Substitutions in a minibinder against arsenate reductase ArsC

The target was bacterial arsenate reductase ArsC.

Target sequence: MRTVAPDHLDNALSAGLQQGNQGNSAPTKKLLFVCIENSNRSQMSQAFAKMMGGENVDAYSAGSKPSGIVNPKAIAAMKELGYDLSTHDSKSLEEVKAFAPFDAVVTMGCGDACPWMPAKKFVDWEIPDPKHLEPAAFNIVRDIIQGKVKQLLLEI

Starting binder sequence: QNPFNEFAERDIDTDDEDAVRAAFEEMAAYYKSANPDQKFDDELDYFLFYDLLLEMRAEKEAAAQ

Here is the predicted structure of the unmutated complex.
Amino acid sequence: MRTVAPDHLDNALSAGLQQGNQGNSAPTKKLLFVCIENSNRSQMSQAFAKMMGGENVDAYSAGSKPSGIVNPKAIAAMKELGYDLSTHDSKSLEEVKAFAPFDAVVTMGCGDACPWMPAKKFVDWEIPDPKHLEPAAFNIVRDIIQGKVKQLLLEI
Amino acid sequence: QNPFNEFAERDIDTDDEDAVRAAFEEMAAYYKSANPDQKFDDELDYFLFYDLLLEMRAEKEAAAQ
């Protein structure tokens, strides 16, 4: 009878199922990306963090003045890279506060007026608002964000 | 510089409620001044601030082992 603590497949499989992401042994990092409307920059940042971080990252986004709409240009730009951003919502800081504290909060050009959200680390990226850019220029901003997120994930 | 990063580097005695409350009130005054439109719940945000300080202390202690 091998029902207590066997060293065979059943015990190893049970342990793996209970922990979910034991392949890297590090706890999942909670990241929050904040821009004004939560329509473009913070949405694309959240998407890239999910795409690159996988199970090691729990990515959120919010706006200081959310528009309520994820910009169709951002949806199209991310679809080109295989990510369906239309499943996201434009959300307020209040709506994501229940998930605080975060391992990092990333803001997008707030300078001295960055909003409060409990986090171990705060980072402010100077990323221009792409809201009114033509698609080609919009995608340049998308690619800048991709590089910033990649670097962030190496630092956490 | 983000003011919370500065508070996180302080050696705040998390067992001294008066010290924790004083640090929180200093931080809260800064954010309320810098972000007057952001809602700031003195009870909820205090608990989150304190929970964060405890988590950072635990992380520092684990790193020292």

All structures and binding outcomes below were computed predictions, and none was measured.

1. The first round applied K39->Y, F49->M and E55->M to the starting binder, the initial incumbent. K39 had rested against target E94, F49 had grazed target W116, and E55 had formed a salt bridge with target K120. The complex was predicted to form less readily. No reliable pose emerged, but methionine cannot pair with a lysine's charge, which may have contributed.

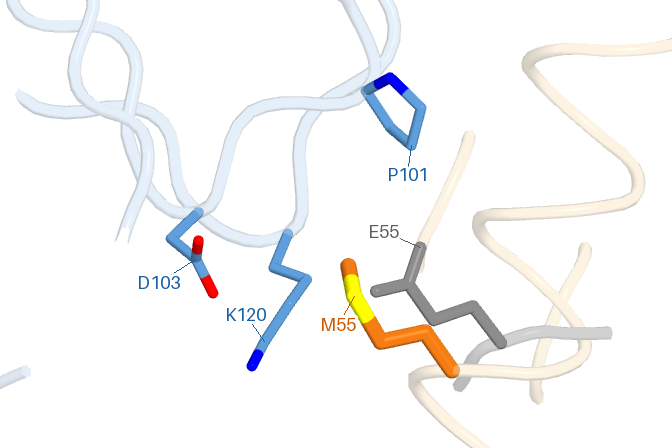
Binder E55->M near target P101, D103 and K120, with the old side chain in gray, the new one in orange and target residues in blue. Only one of the repeated predictions is pictured each time, with dashes for its possible hydrogen bonds; the description keeps to bonds found in a majority of the models.

2. A29->E changed a helix 2 residue with no lasting target contact, and L52->F changed a helix 3 residue lying against target P101, P118, A119 and K120. Predicted affinity was compromised. The binder's placement was uncertain, though a rigid ring may have fitted this surface less well than leucine.

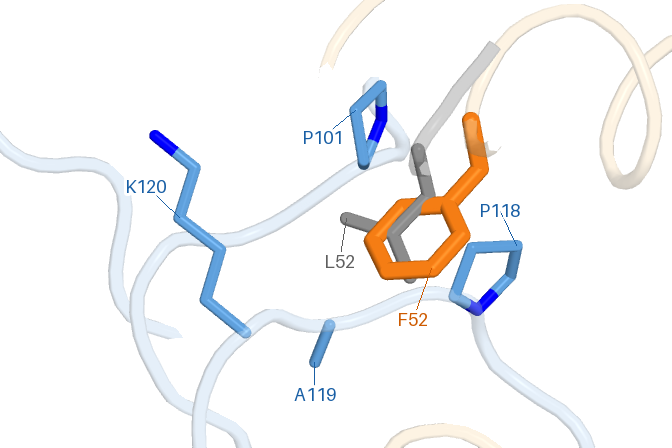
Binder L52->F with target P101, P118, A119 and K120.

3. L48->P and E55->R both fell in helix 3, where L48 had contacted target K97, A100 and P118 and E55 had paired with target K120. The binder was expected to attach less firmly. Its pose was unresolved. Proline tends to disrupt helices and arginine would repel K120, so either could have been responsible.

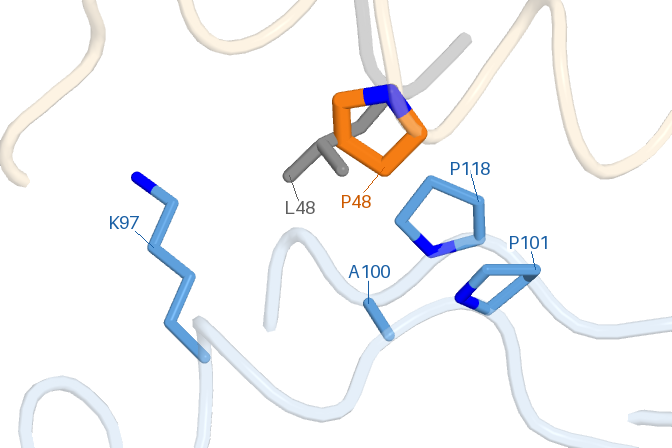
Binder L48->P with target K97, A100, P101 and P118.

4. Y30->T replaced a tyrosine hydrogen-bonded to the backbone of target D112, and D37->G replaced a loop residue that skimmed target K65. Predicted binding was worse than the incumbent's, with no dependable pose. Threonine was probably too short to reach D112, and glycine may have loosened the loop.

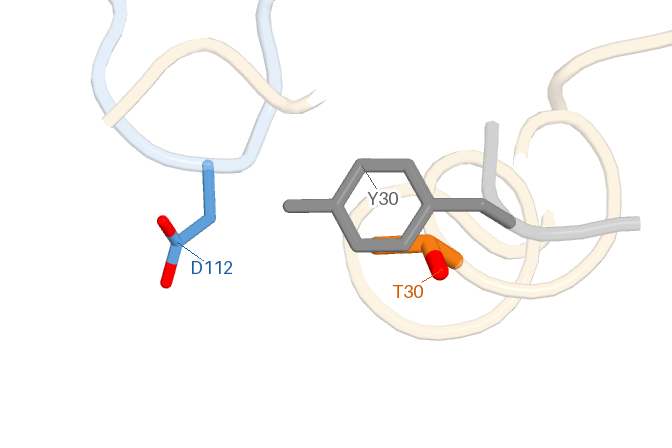
Binder Y30->T with target D112.

5. Q38->Y was combined with D51->W. Loop residue Q38 had lain against target P115 and W116 and hydrogen-bonded to the W116 backbone, while D51 had only brushed target P101. The predicted effect was strongly unfavorable. The complex could not be modelled reliably, but losing the glutamine's backbone bond and adding bulky rings were both plausible costs.

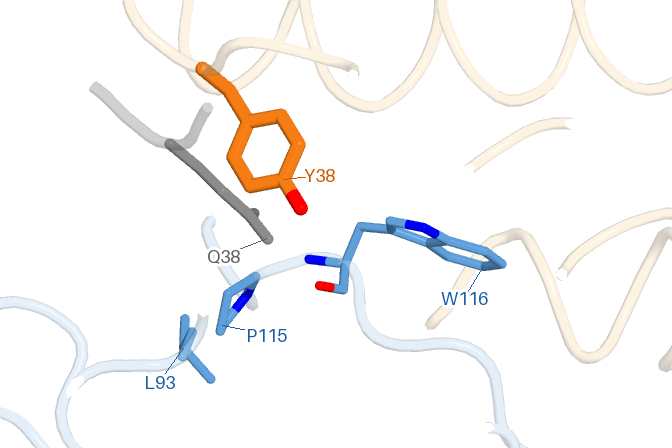
Binder Q38->Y, overlaid on the earlier pose, with target L93, P115 and W116.

6. This round made N2->M, N35->W and E55->I. N2 had touched target F122, N35 had hydrogen-bonded to the backbone of target C114, and E55 had bridged to target K120. The complex was predicted to form less readily, and its geometry was unclear. Exchanging polar groups for hydrophobic ones may have sacrificed these bonds without supplying useful packing.

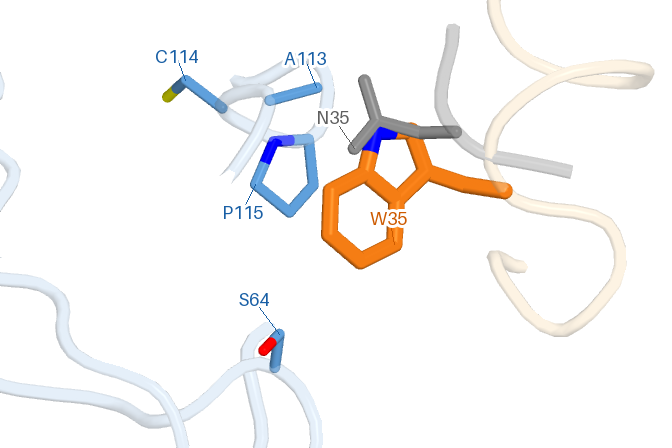
Binder N35->W with target S64, A113, C114 and P115.

7. K39->A, L44->I and L52->F altered residues that had contacted, respectively, target E94, target K97 and the target patch around P118. Predicted affinity was severely compromised. No trustworthy pose was obtained. The drop exceeded that of round 2, which shared L52->F, suggesting that the accompanying substitutions also mattered.

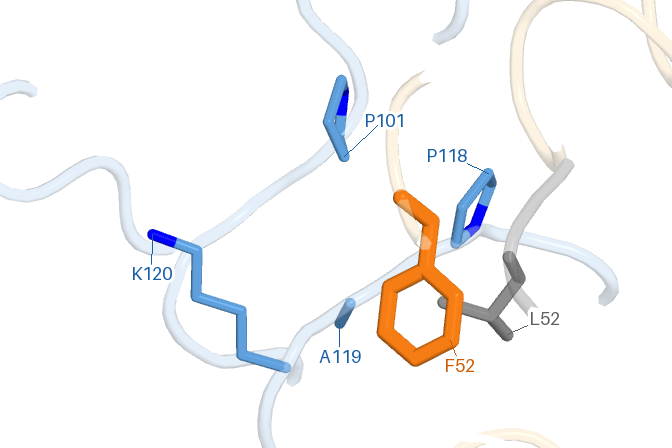
Binder L52->F with target P101, P118, A119 and K120.

8. N2->Y, D37->N and L48->Q were tested together. N2 had touched target F122, D37 had grazed target K65, and L48 had rested on target K97, A100 and P118. The binder was expected to attach about as firmly as the incumbent, which was retained. Y2 hydrogen-bonded to target T107 and contacted C114 and F122, while N37 made no steady contact. Q48 kept target A100 and P118 and bonded to the K97 backbone. Elsewhere, binder N5 gained packing on target F122, and binder F24 and D45 on target W116, but Y30 lost its bond to target D112. Gains and losses may have cancelled.

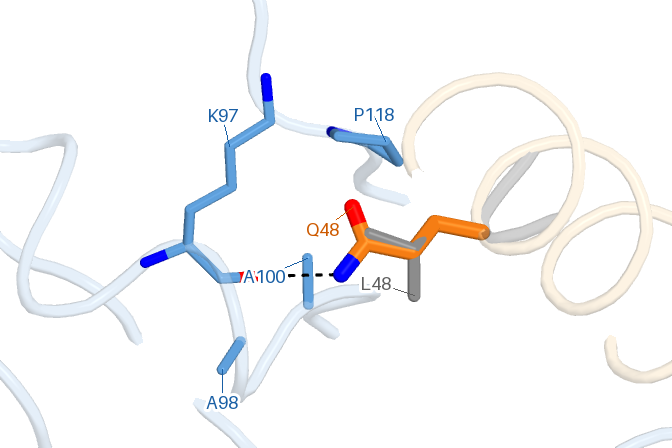
Binder L48->Q, with the old binder overlaid on the new pose, near target K97, A98, A100 and P118.

9. L52->F and M56->Y changed successive turns of helix 3. Both original residues had contacted target K120, and L52 also met target P101, P118 and A119. Predicted binding fell below the incumbent's. The pose was uncertain, although neighboring aromatic rings could have crowded a surface suited to flexible aliphatic chains.

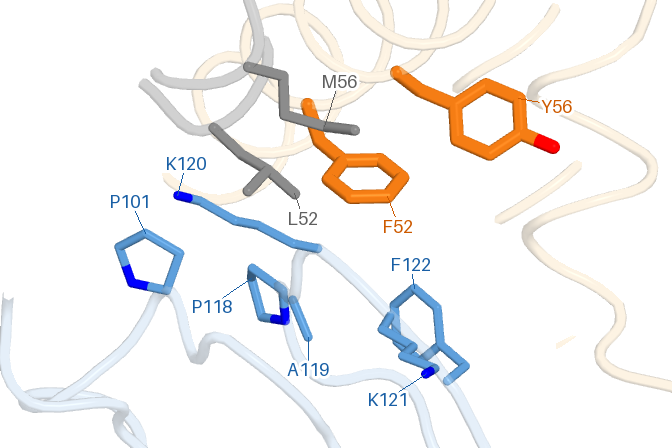
Binder L52->F and M56->Y with target P101 and P118 through F122.

10. F4->R replaced a helix 1 residue lying against target W116, A119 and F122, and E43->K reversed a helix 3 charge with no steady target contact. The predicted effect was strongly favorable, and this variant became the incumbent. R4 kept contact with target F122 and hydrogen-bonded to the backbones of G111 and D112, while K43 stayed off the target. Binder N5, A8 and D45 gained packing on target F122, K120 and W116, respectively. Binder Y30 and N35 lost their backbone bonds, and Q38 lost its packing on target W116. Arginine's long stem and hydrogen-bond donors plausibly suited an aromatic ring beside exposed carbonyls, but its contribution was not separated from that of K43.

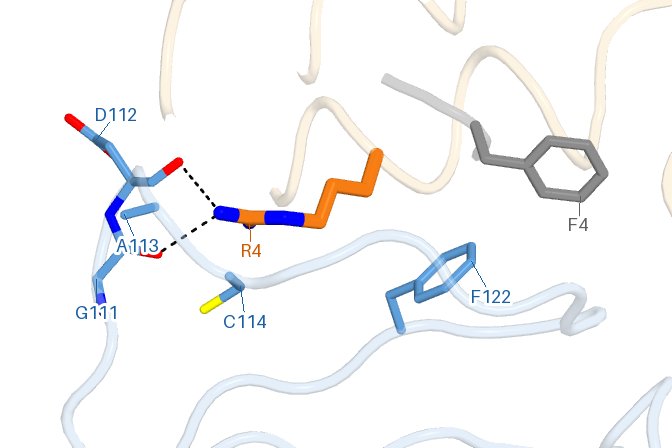
Binder F4->R, with the old binder overlaid on the new pose, near target G111 through C114 and F122.

11. N35->D and F40->G altered the loop between helices 2 and 3, where N35 now touched target A113 and F40 lay against target W116. The complex was predicted to form much less readily than the new incumbent's. No reliable arrangement was found. Glycine removed a ring from beside the tryptophan, and aspartate may have been repelled by nearby target D112.

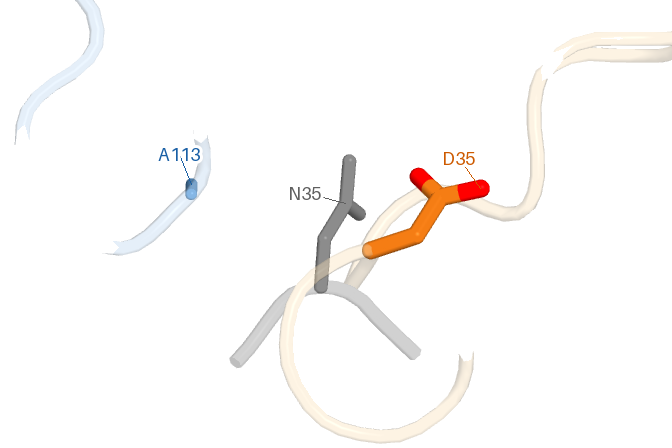
Binder N35->D, overlaid on the earlier pose, with target A113.

12. D11->I and A29->K changed residues without lasting target contacts, while L52->F changed the leucine on target P101, P118, A119 and K120. Predicted affinity was severely compromised, and the pose was unresolved. Suspicion fell on the phenylalanine as the only interface substitution, although the others could have affected the binder's fold.

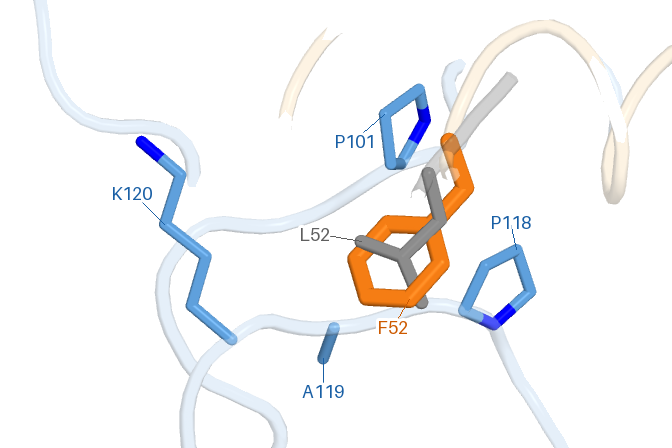
Binder L52->F with target P101, P118, A119 and K120.

13. This round combined F40->V, F49->W and E55->Q. Both phenylalanines had contacted target W116, and E55 had paired with target K120. The binder was expected to attach far less firmly. Its placement remained in doubt, but resizing the side chains around W116 and neutralizing the partner of K120 could each have weakened the interface.

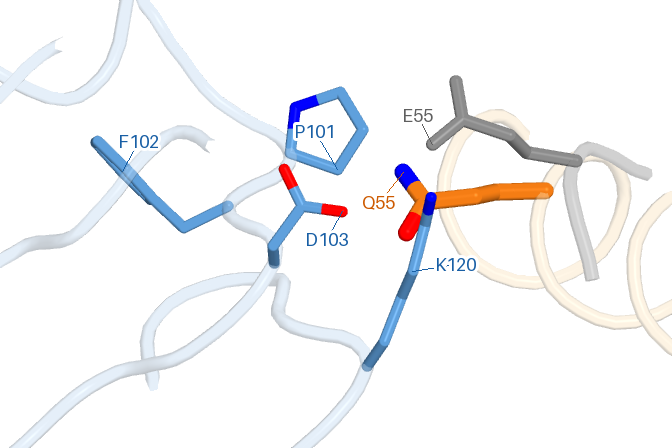
Binder E55->Q, overlaid on the earlier pose, with target P101, F102, D103 and K120.

14. Y31->L, L48->Y and E55->R replaced residues that had contacted, respectively, target P115 and W116, target K97 and P118, and target K120. Predicted binding was far worse than the incumbent's. L31 kept target W116 but lost P115, and R55 touched target P101 instead of pairing with K120. Y48 added target A100, and binder R4 gained a bond to the target C114 backbone. The lost ring contact and salt bridge probably outweighed these additions.

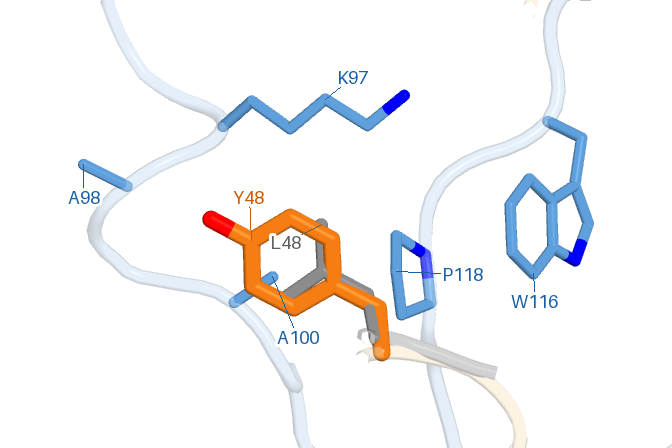
Binder L48->Y with target K97, A98, A100, W116 and P118.

15. R4->E and F49->L were made together. R4 had bonded to the backbones of target G111 and D112 and lain against F122, while F49 had contacted target W116. The predicted effect was strongly unfavorable, with no credible pose. Glutamate cannot donate hydrogen bonds to carbonyls and may have been repelled by D112, while leucine offered W116 less surface.

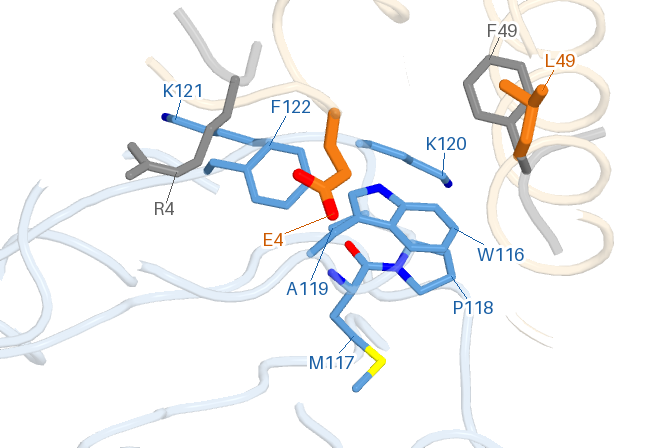
Binder R4->E and F49->L, overlaid on the earlier pose, with target W116 through F122.

16. The substitutions were A8->V, E25->Q and A34->L. A8 had rested on target K120, E25 had no steady contact, and A34 had just reached target D112 and A113. The complex was predicted to form more readily, and this variant became the incumbent. L34, in helix 2, settled against target D112, V8 only brushed target A119, K120 and F122, and Q25 remained off the target. Leucine's longer reach may have helped, but no substitution was tested alone.

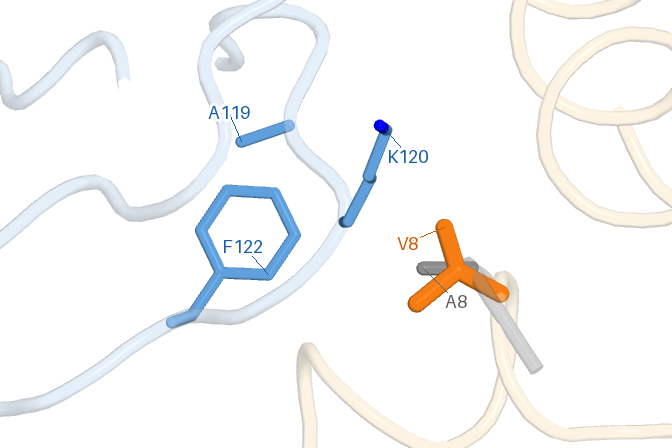
Binder A8->V with target A119, K120 and F122.

17. E6->A changed a helix 1 residue without steady target contact, and L52->F changed the leucine now on target P118, A119 and K120. Predicted affinity was severely compromised. A6 stayed off the target. F52 kept the leucine's contacts and added target P101, and binder V8 gained packing on target K120. Binder E59 no longer lay close to the like charge of target D103, but E55 lost both its packing and its salt bridge with K120. The larger ring may have disturbed that pairing, although an effect of A6 was not excluded.

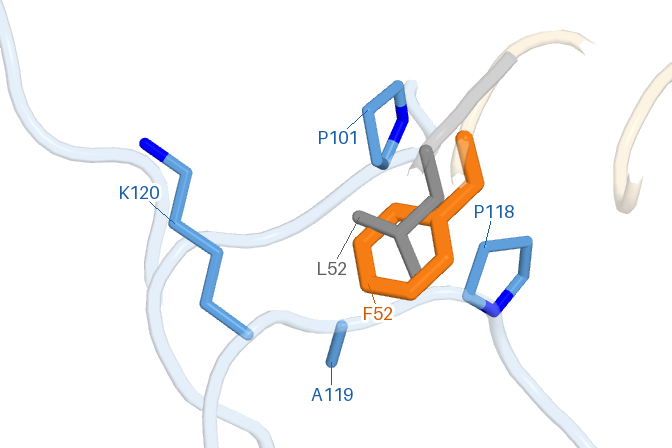
Binder L52->F with target P101, P118, A119 and K120.

18. N2->F, Q38->M and M56->W were combined. N2 had touched target F122, Q38 had contacted target P115 and bonded to the W116 backbone, and M56 had lain along target K120. The binder was expected to attach far less firmly, and no dependable model resulted. Methionine, like tyrosine in round 5, lacked the glutamine's amide, while tryptophan may have crowded K120.

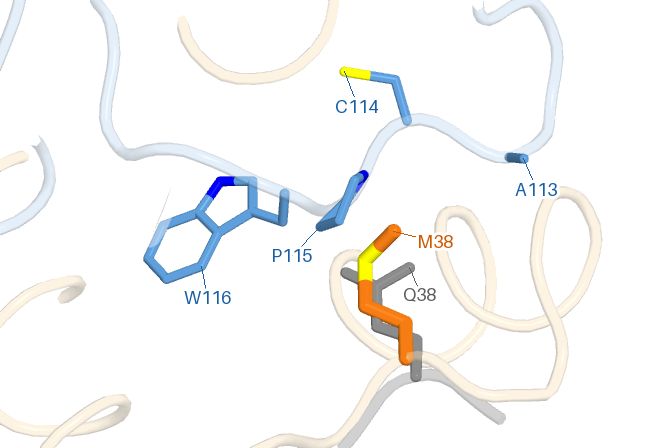
Binder Q38->M, overlaid on the earlier pose, with target A113 through W116.

19. R4->I was paired with L52->F. In this incumbent R4 contacted only target F122, and L52 met target P118, A119 and K120. Predicted binding was far worse than the incumbent's. The pose was uncertain. Isoleucine lacked arginine's reach and charge, but the recurring phenylalanine could equally have explained the decline.

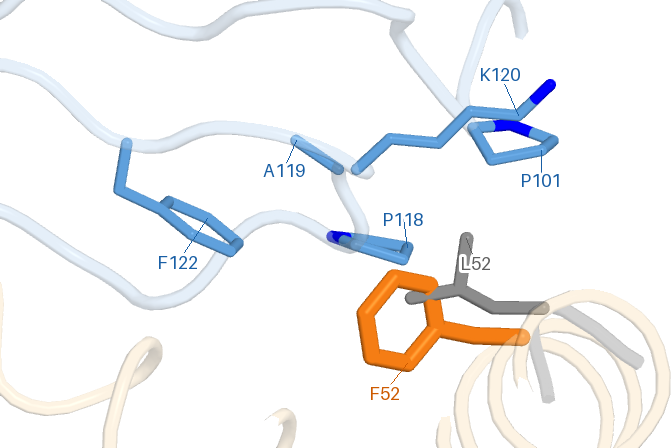
Binder L52->F with target P101, P118, A119, K120 and F122.

The best design was the incumbent from round 16, carrying F4->R, A8->V, E25->Q, A34->L and E43->K. It was predicted to bind far better than the starting design, with a confidently modelled interface.

Final binder sequence: QNPRNEFVERDIDTDDEDAVRAAFQEMAAYYKSLNPDQKFDDKLDYFLFYDLLLEMRAEKEAAAQ

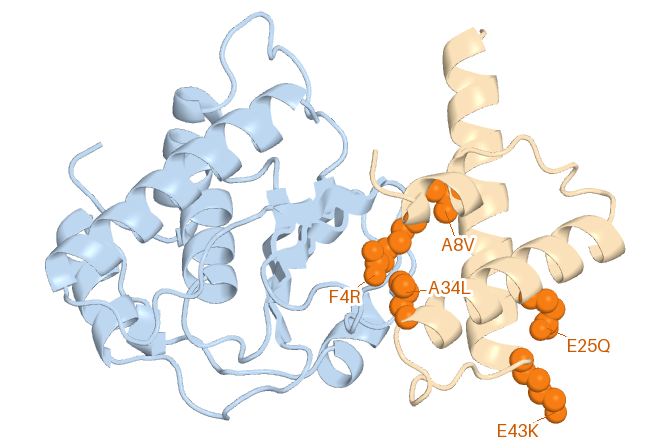
The final complex, with the target in pale blue, the binder in pale orange and side chains that differ from the start as orange spheres.

The predictions favored a binder that covered the target from D112 to F122. Target W116 was surrounded by hydrophobic binder residues M27, Y31, F40 and F49, with the Q38 amide bonded to its backbone. Binder L48 and L52 covered target P118, although glutamine at 48 was tolerated in one combination. Target lysines were met by acids, with binder D45 pairing with K97 and binder E55 and E59 with K120, which M56 also contacted. Target F122 was met by binder N2, R4 and N5, and target D112 and A113 by binder L34 and N35. Arginine at 4 and leucine at 34 arrived with the predicted gains, though the backbone bonds of R4 did not persist in the final model.

The predictions disfavored phenylalanine at binder position 52, removal of the acid at 55, replacement of Q38, smaller side chains at 31 and 40, and aromatic rings at 56. Every substitution was tested alongside others, so these preferences remained inferences, best supported where they recurred, as at positions 52 and 55.